Mutating an antibody against an AlpA family phage regulatory protein

The target was an AlpA family phage regulatory protein from Bradyrhizobium: MLEMDDTRKGPRRMLRIEQVLELVPVGRTTLMRMIERKEFPSGHFISPNKRVWYEDEIELWQGSLPAESRRKKSAQRRAKAGQLR

The starting antibody Fv, with heavy and light chains each numbered sequentially: VH: DVQLQESGPSLVKPSQTLSLTCSVTGDSDTSGSSSWIRKFPGNRLEYMGYVFLEAYLHYNPSLKSRISITRDTSKNQYYLDLNSVTTEDTATYYCANGGLKYWGQGTLVTVSA VL: DIVLTQSPATLSVTPGNSVSLSCRASQSISDLLHWYQQKSHESPRLLIKAASTLESGIPSRFSGSGSGTDFTLSINSVETEDFGMYFCQQDRGHNDTFGGGTKLEIK

Predicted structure:
Amino acid sequence: MLEMDDTRKGPRRMLRIEQVLELVPVGRTTLMRMIERKEFPSGHFISPNKRVWYEDEIELWQGSLPAESRRKKSAQRRAKAGQLR
Amino acid sequence: DVQLQESGPSLVKPSQTLSLTCSVTGDSDTSGSSSWIRKFPGNRLEYMGYVFLEAYLHYNPSLKSRISITRDTSKNQYYLDLNSVTTEDTATYYCANGGLKYWGQGTLVTVSA
Amino acid sequence: DIVLTQSPATLSVTPGNSVSLSCRASQSISDLLHWYQQKSHESPRLLIKAASTLESGIPSRFSGSGSGTDFTLSINSVETEDFGMYFCQQDRGHNDTFGGGTKLEIK
């Protein structure tokens, strides 16, 4: 349900798939495949035919992507996410 | 093919943190995503959540205050931490990749005083 | 959460006969219903994806049908290796859920 910080207050902006595809420039079929493989947030159905995403879910997903060339140390990033193994 | 194996303690005391590791080997098409699922006595399955790359994307709302799912890309391992366990957390724990297509063998964790 | 109700809870069958297992969703999930088999001491095995798509390597005696809220897994001419637990799972909702399972056992 909540994949973001629970301390956020007020209404959250919802995006339709067309808006999501503008922010995440892949094909619609590719996005659906990513959802199936647990590689993208599944979103929320606000009616039988309308799937939406909270904008902060997209931001979280974008933040999970590797830097352009590479990450310097993944352990440091894992510690910032609250875990170190 | 992708192969997954869960590891960790088989016995945990109430109020402690349950910590499990999912080791992923084989197949070069790993997506960087792993899910955790548990099966309670009586065959009830519960989806726990998943991580993608270096950020969790979803936790089961019933667990969100106690669960942490993380990944170590250098070891191709995924971790489950479940805080403040009770006997009701006794279950067989599975990790899964490719969505819920490839499953590990499962590991039974008993929570008992 | 979307509740999946499987029936019957137990199904006794003589090998060679055909059976049907039911899964009903508490709200429409379109065709986003998947079927798994779990034998004793094994991990779950995906059989049918998206209500009716047979996974690679699964015998053709397995088939799935349904859409919306009512789904069926059919096994034509049950073989001895088919006995075990069968679960349905949905991934349309925000959180995946599983049915309570149907145990297929020898009569």

Every structure and every effect on binding described here was predicted by computer rather than measured.

We began with light Leu32Asp + His94Leu, which was predicted to bind far worse than the starting sequence. Leu32 had grazed the target's Arg51, and His94 had lain lightly against target residues Ser42 to His44. The mutant could not be docked reliably, so the contacts offered no explanation.

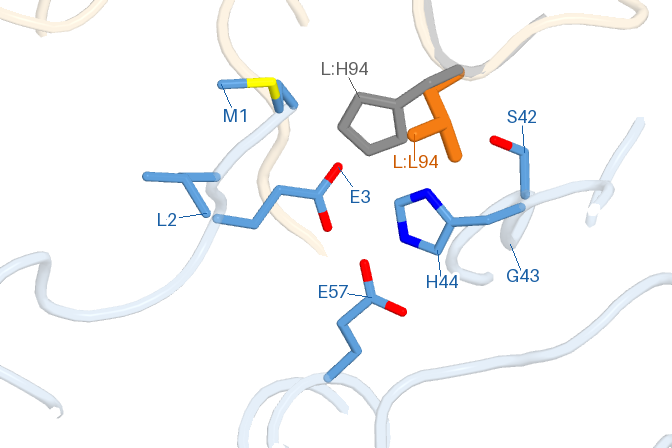
Light His94Leu overlaid on the parent's pose near target Ser42, Gly43 and His44, with the old side chain gray, the new one orange and the target blue. Here and below, any dashes link polar atoms that lie close in one sampled model; only those that persist from model to model count as bonds in the text.

Next came heavy Leu57Phe + light Arg92Lys, also predicted to bind far worse. Leu57 had no lasting contact, whereas Arg92 had leaned on target Phe45 and hydrogen-bonded to the backbone of Pro48. Lysine keeps the charge but lacks arginine's flat tip, though with no trustworthy complex, neither mutation could be singled out.

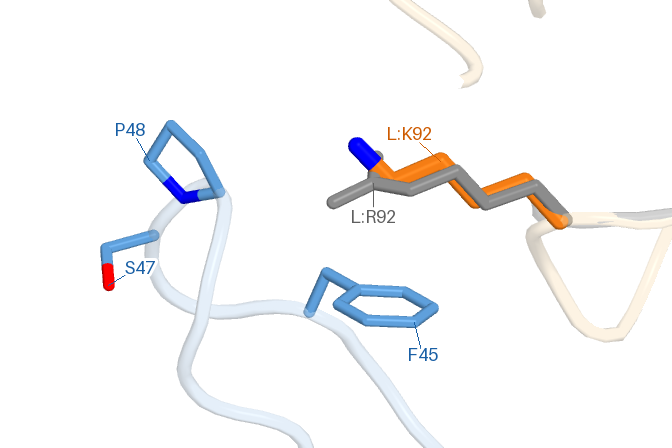
Light Arg92Lys overlaid on the parent's pose beside target Phe45 and Pro48.

Heavy Leu53Asn + Glu54Arg left predicted binding about the same. Leu53's packing on target Leu65 and Glu54's salt bridge to Arg71 were lost. In a shifted pose, Asn53 hydrogen-bonded to the target's Ser64 backbone and touched Pro66, while Arg54 only skimmed Ser64. This part of CDR-H2 seemed able to trade contacts, and the parent sequence stayed.

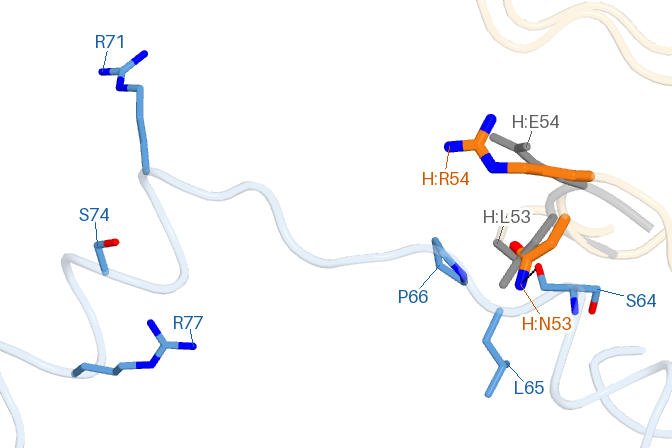
Heavy Leu53Asn + Glu54Arg near target Ser64, Leu65, Pro66 and Arg71.

With heavy Tyr59Trp + Gly99Arg + light Asp96Glu, predicted binding fell sharply and no clear pose emerged. Tyr59 had hardly reached the target, but Gly99 had made a backbone-to-backbone hydrogen bond with its Arg37, and Asp96 a salt bridge with its Lys38. Such a close backbone approach may leave little room for a side chain.

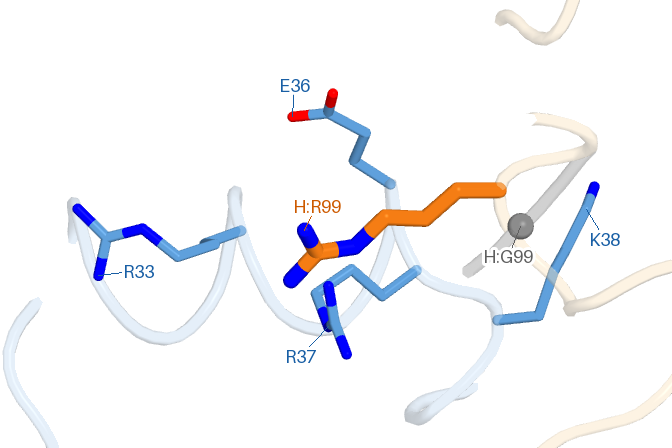
Heavy Gly99Arg overlaid on the parent's pose near target Glu36, Arg37 and Lys38.

Heavy Gly98Asp + Gly99Met was likewise predicted to bind much worse. Both CDR-H3 glycines had sat by target Arg37, and the mutant had no dependable placement. The loop may have needed glycine's small size or its freedom to bend.

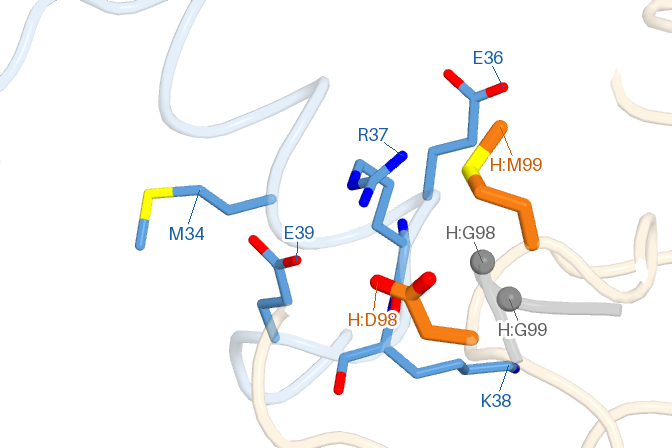
Heavy Gly98Asp + Gly99Met overlaid on the parent's pose near target Arg37 and Lys38.

Light Arg92Met + His94Gln was predicted to bind better and became the parent sequence. The pose shifted, and Met92 gave up arginine's hydrogen bond but rested against both Phe45 and Pro48 of the target. Where histidine had only brushed the surface, Gln94 packed on target His44 and hydrogen-bonded to it and to the Gly43 backbone. A nonpolar chain suits those two rings, and a flexible amide suits a strand's polar groups, so either mutation could have helped.

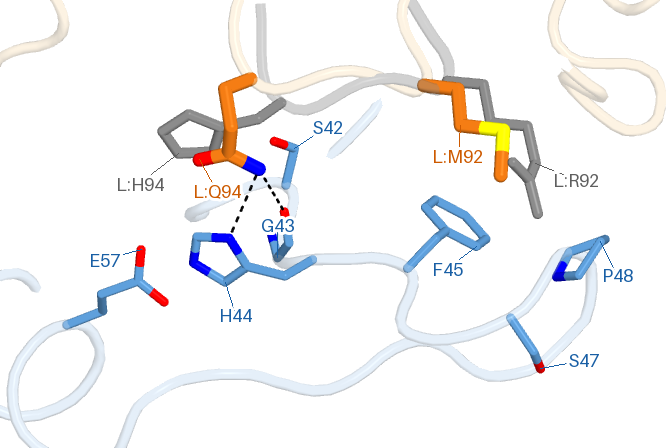
Light Arg92Met + His94Gln along target Gly43, His44, Phe45 and Pro48.

On this new parent, heavy Ser35Asp + Tyr56Phe + light Asp96Asn was predicted to bind far worse, without a credible pose. Tyr56 had packed against target Pro41, Leu60 and Trp61. Ser35 had just reached target Lys38, and Asp96 had paired with its charge. A new acid at heavy 35 may have been a poor substitute for the one removed from light 96.

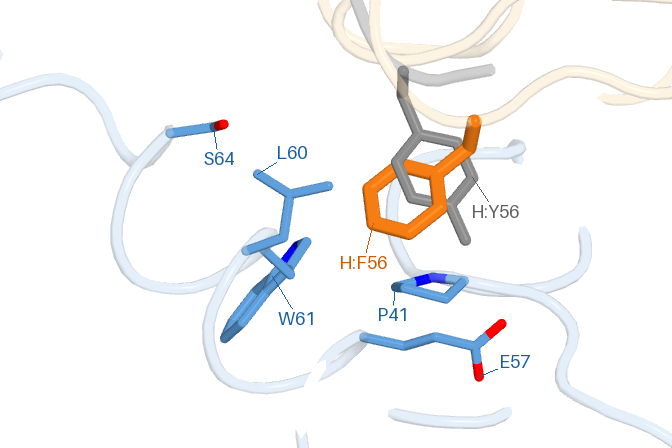
Heavy Tyr56Phe beside target Pro41, Leu60 and Trp61.

Heavy Phe52Glu + light Ser28Phe brought another large predicted loss and an uncertain complex. Phe52 had lain against target Glu39, Trp61 and Leu65, and Ser28 against Pro48. Glutamate would put a charge on a greasy patch beside another acid, a plausible cause, although bulk at light 28 could also have mattered.

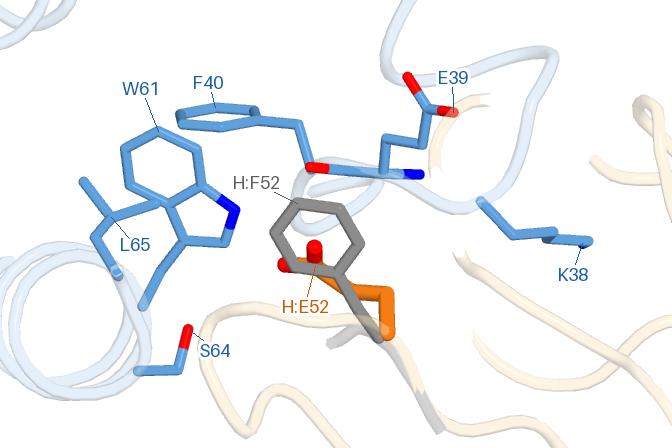
Heavy Phe52Glu overlaid on the parent's pose among target Glu39, Trp61 and Leu65.

Heavy Gly99Ser + light Leu32Arg was predicted to bind much worse too. In the altered pose, Arg32 gained a salt bridge to target Glu36, and heavy Gly98 a hydrogen bond to Lys38. But Leu32's packing on target Phe45 was gone, as was Gly99's backbone bond to Arg37. The new polar contacts apparently did not repay those losses.

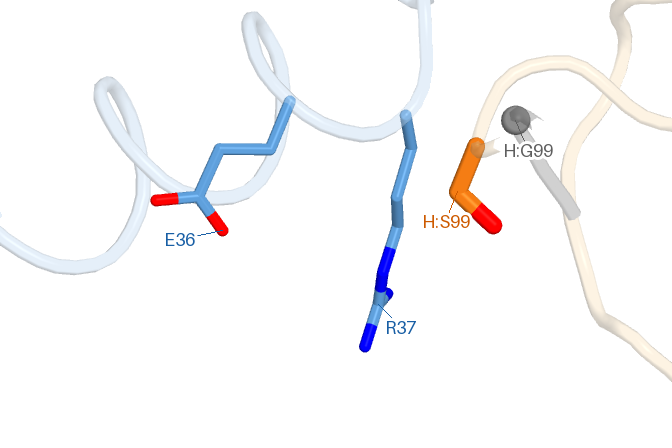
Heavy Gly99Ser by target Glu36 and Arg37, with the parent overlaid on the new pose.

For heavy Gly32Tyr + Ser33Arg, the prediction was again far worse binding, with no settled pose. Gly32 had skimmed target Glu39, while Ser33 had touched Lys38 and hydrogen-bonded to its backbone. Large side chains probably crowded this spot, and arginine would bring positive charge toward the lysine.

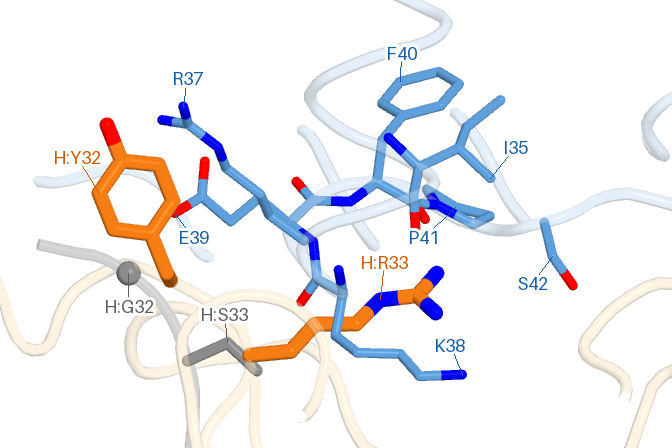
Heavy Gly32Tyr + Ser33Arg overlaid on the parent's pose near target Lys38 and Glu39.

Heavy Ser31Ala + light Ser30Asn was predicted to bind better, and both mutations were carried forward. Heavy 31 only grazed target Glu39 before and after. Light Ser30 had scarcely met target Pro48, but the longer Asn30 packed against it and hydrogen-bonded to its backbone. That made asparagine the likelier contributor, though it was never tried alone.

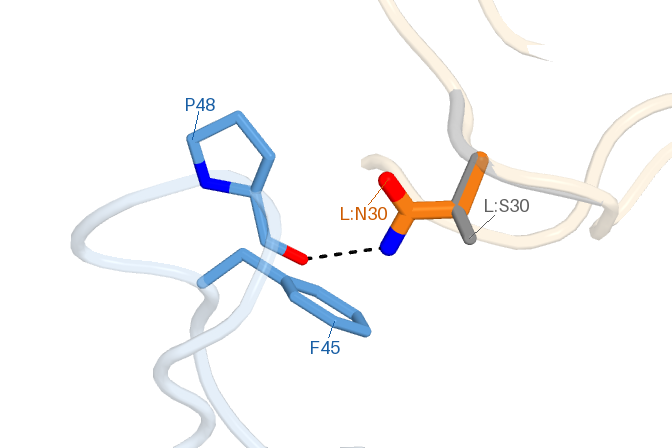
Light Ser30Asn near target Phe45 and Pro48, with the parent overlaid on the new pose.

Heavy Glu54Gln + Gly99Ile + light Asp96Glu was predicted to bind far worse than that parent. Position 54 went from no regular contact to a faint one with target Ser64, and Glu96 preserved the salt bridge to Lys38. Ile99 packed on target Glu36 and Arg37 but lost glycine's backbone bond, while heavy Gly98 gained a bond to Lys38. Suspicion again fell on replacing Gly99.

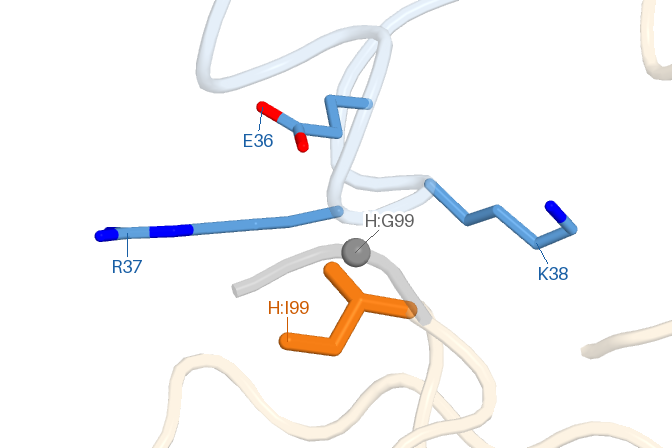
Heavy Gly99Ile beside target Glu36, Arg37 and Lys38.

Predicted binding also dropped steeply with heavy Glu54Leu + Ala55Lys + light Asp96Trp, which found no reliable pose. Glu54 had been largely free, and Ala55 had rested on target Ser64. Tryptophan could not reproduce Asp96's salt bridge to target Lys38, a possible cause among these simultaneous changes.

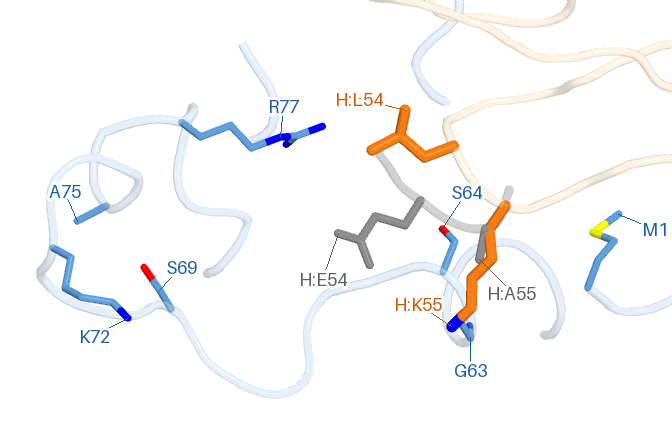
Heavy Glu54Leu + Ala55Lys near target Gly63 and Ser64.

Heavy Ala55Gly + light Asn95Leu made no real difference to predicted binding and was not kept. Removing the methyl group loosened the contact with target Ser64, and light 95 had no consistent partner in either form. Neither side chain appeared essential.

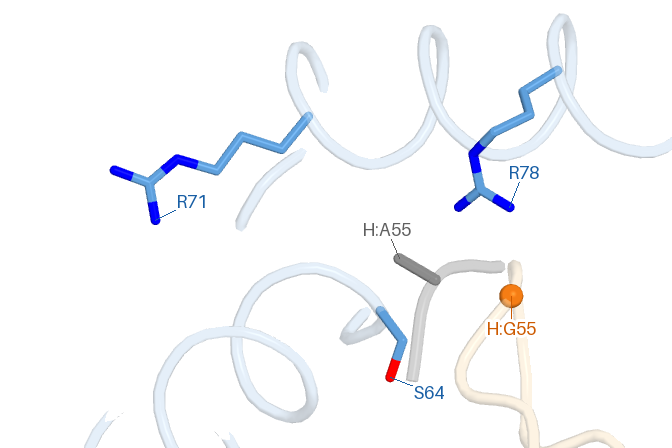
Heavy Ala55Gly beside target Ser64.

Heavy Leu53Gly + Ala55Gly + light Met92Tyr was predicted to bind better and became the parent sequence. Both glycines touched the target only lightly, giving up packing on Leu65 and Ser64. Between them, however, Glu54 now settled against target Ser64 with a backbone-to-backbone hydrogen bond, perhaps because the loop could bend closer. Tyr92 kept methionine's contact with target Phe45, now ring against ring. How the gain divided between the chains was unresolved.

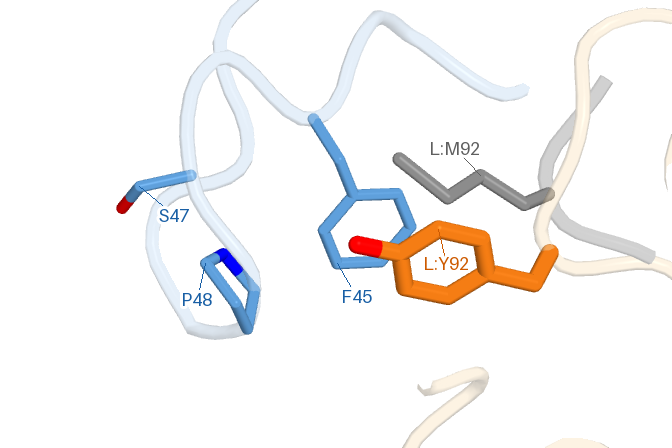
Light Met92Tyr near target Phe45 and Pro48.

Heavy Ala31Phe + Tyr56Phe was predicted to bind about as well as its parent, which was retained. Phe31 reached target Pro66, where alanine had made no stable contact. Phe56 kept tyrosine's packing on target Pro41, Leu60 and Trp61. The hydroxyl thus seemed dispensable, suggesting that the earlier loss involving Tyr56Phe came from its companion mutations.

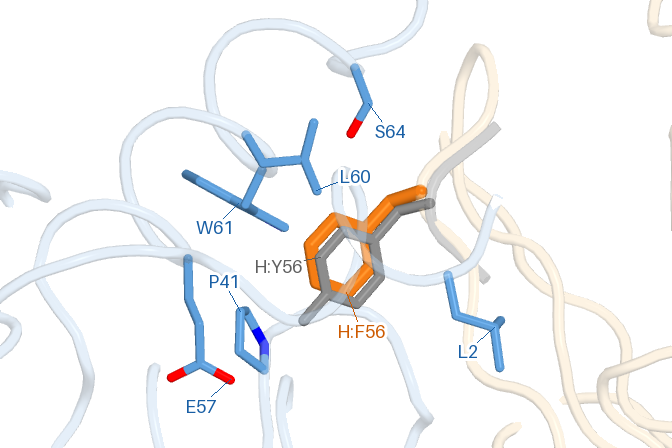
Heavy Tyr56Phe among target Pro41, Leu60 and Trp61.

The best design overall carried heavy Ser31Ala + Leu53Gly + Ala55Gly and light Ser30Asn + Arg92Tyr + His94Gln. It was predicted to bind far better than the start, with a confidently modelled interface.

Its sequence was: VH: DVQLQESGPSLVKPSQTLSLTCSVTGDSDTAGSSSWIRKFPGNRLEYMGYVFGEGYLHYNPSLKSRISITRDTSKNQYYLDLNSVTTEDTATYYCANGGLKYWGQGTLVTVSA VL: DIVLTQSPATLSVTPGNSVSLSCRASQSINDLLHWYQQKSHESPRLLIKAASTLESGIPSRFSGSGSGTDFTLSINSVETEDFGMYFCQQDYGQNDTFGGGTKLEIK

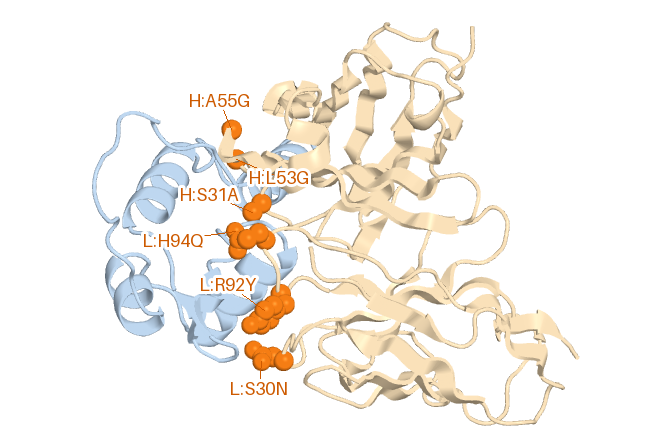
The whole final complex, with the target pale blue, the antibody pale orange and side chains differing from the start as orange spheres.

So what did this target want? The predictions favored enclosing its Lys38 with a small polar residue at heavy 33, tyrosines at heavy 47 and 50, and an acid at light 96. They favored aromatic rings at heavy 52 and 56 for the patch around target Trp61, and nonpolar packing from light 32 and 92 on target Phe45. Amides at light 30 and 94 supplied hydrogen bonds to target Pro48, Gly43 and His44. Glycines at heavy 99, 53 and 55 accompanied close backbone pairing with target Arg37 and Ser64. Light Lys49 and heavy Lys64 added salt bridges to target Glu36 and Glu3, but were never varied.

The predictions argued against replacing heavy Gly99 or light Asp96, since every design that did so fared far worse. They also discouraged bulk at heavy 32 and 33, and charge at heavy 52 or light 32. Because mutations always came in groups, these remained inferences, but the pattern favored preserving the fit around target Arg37 and Lys38 while refining the loops on either side.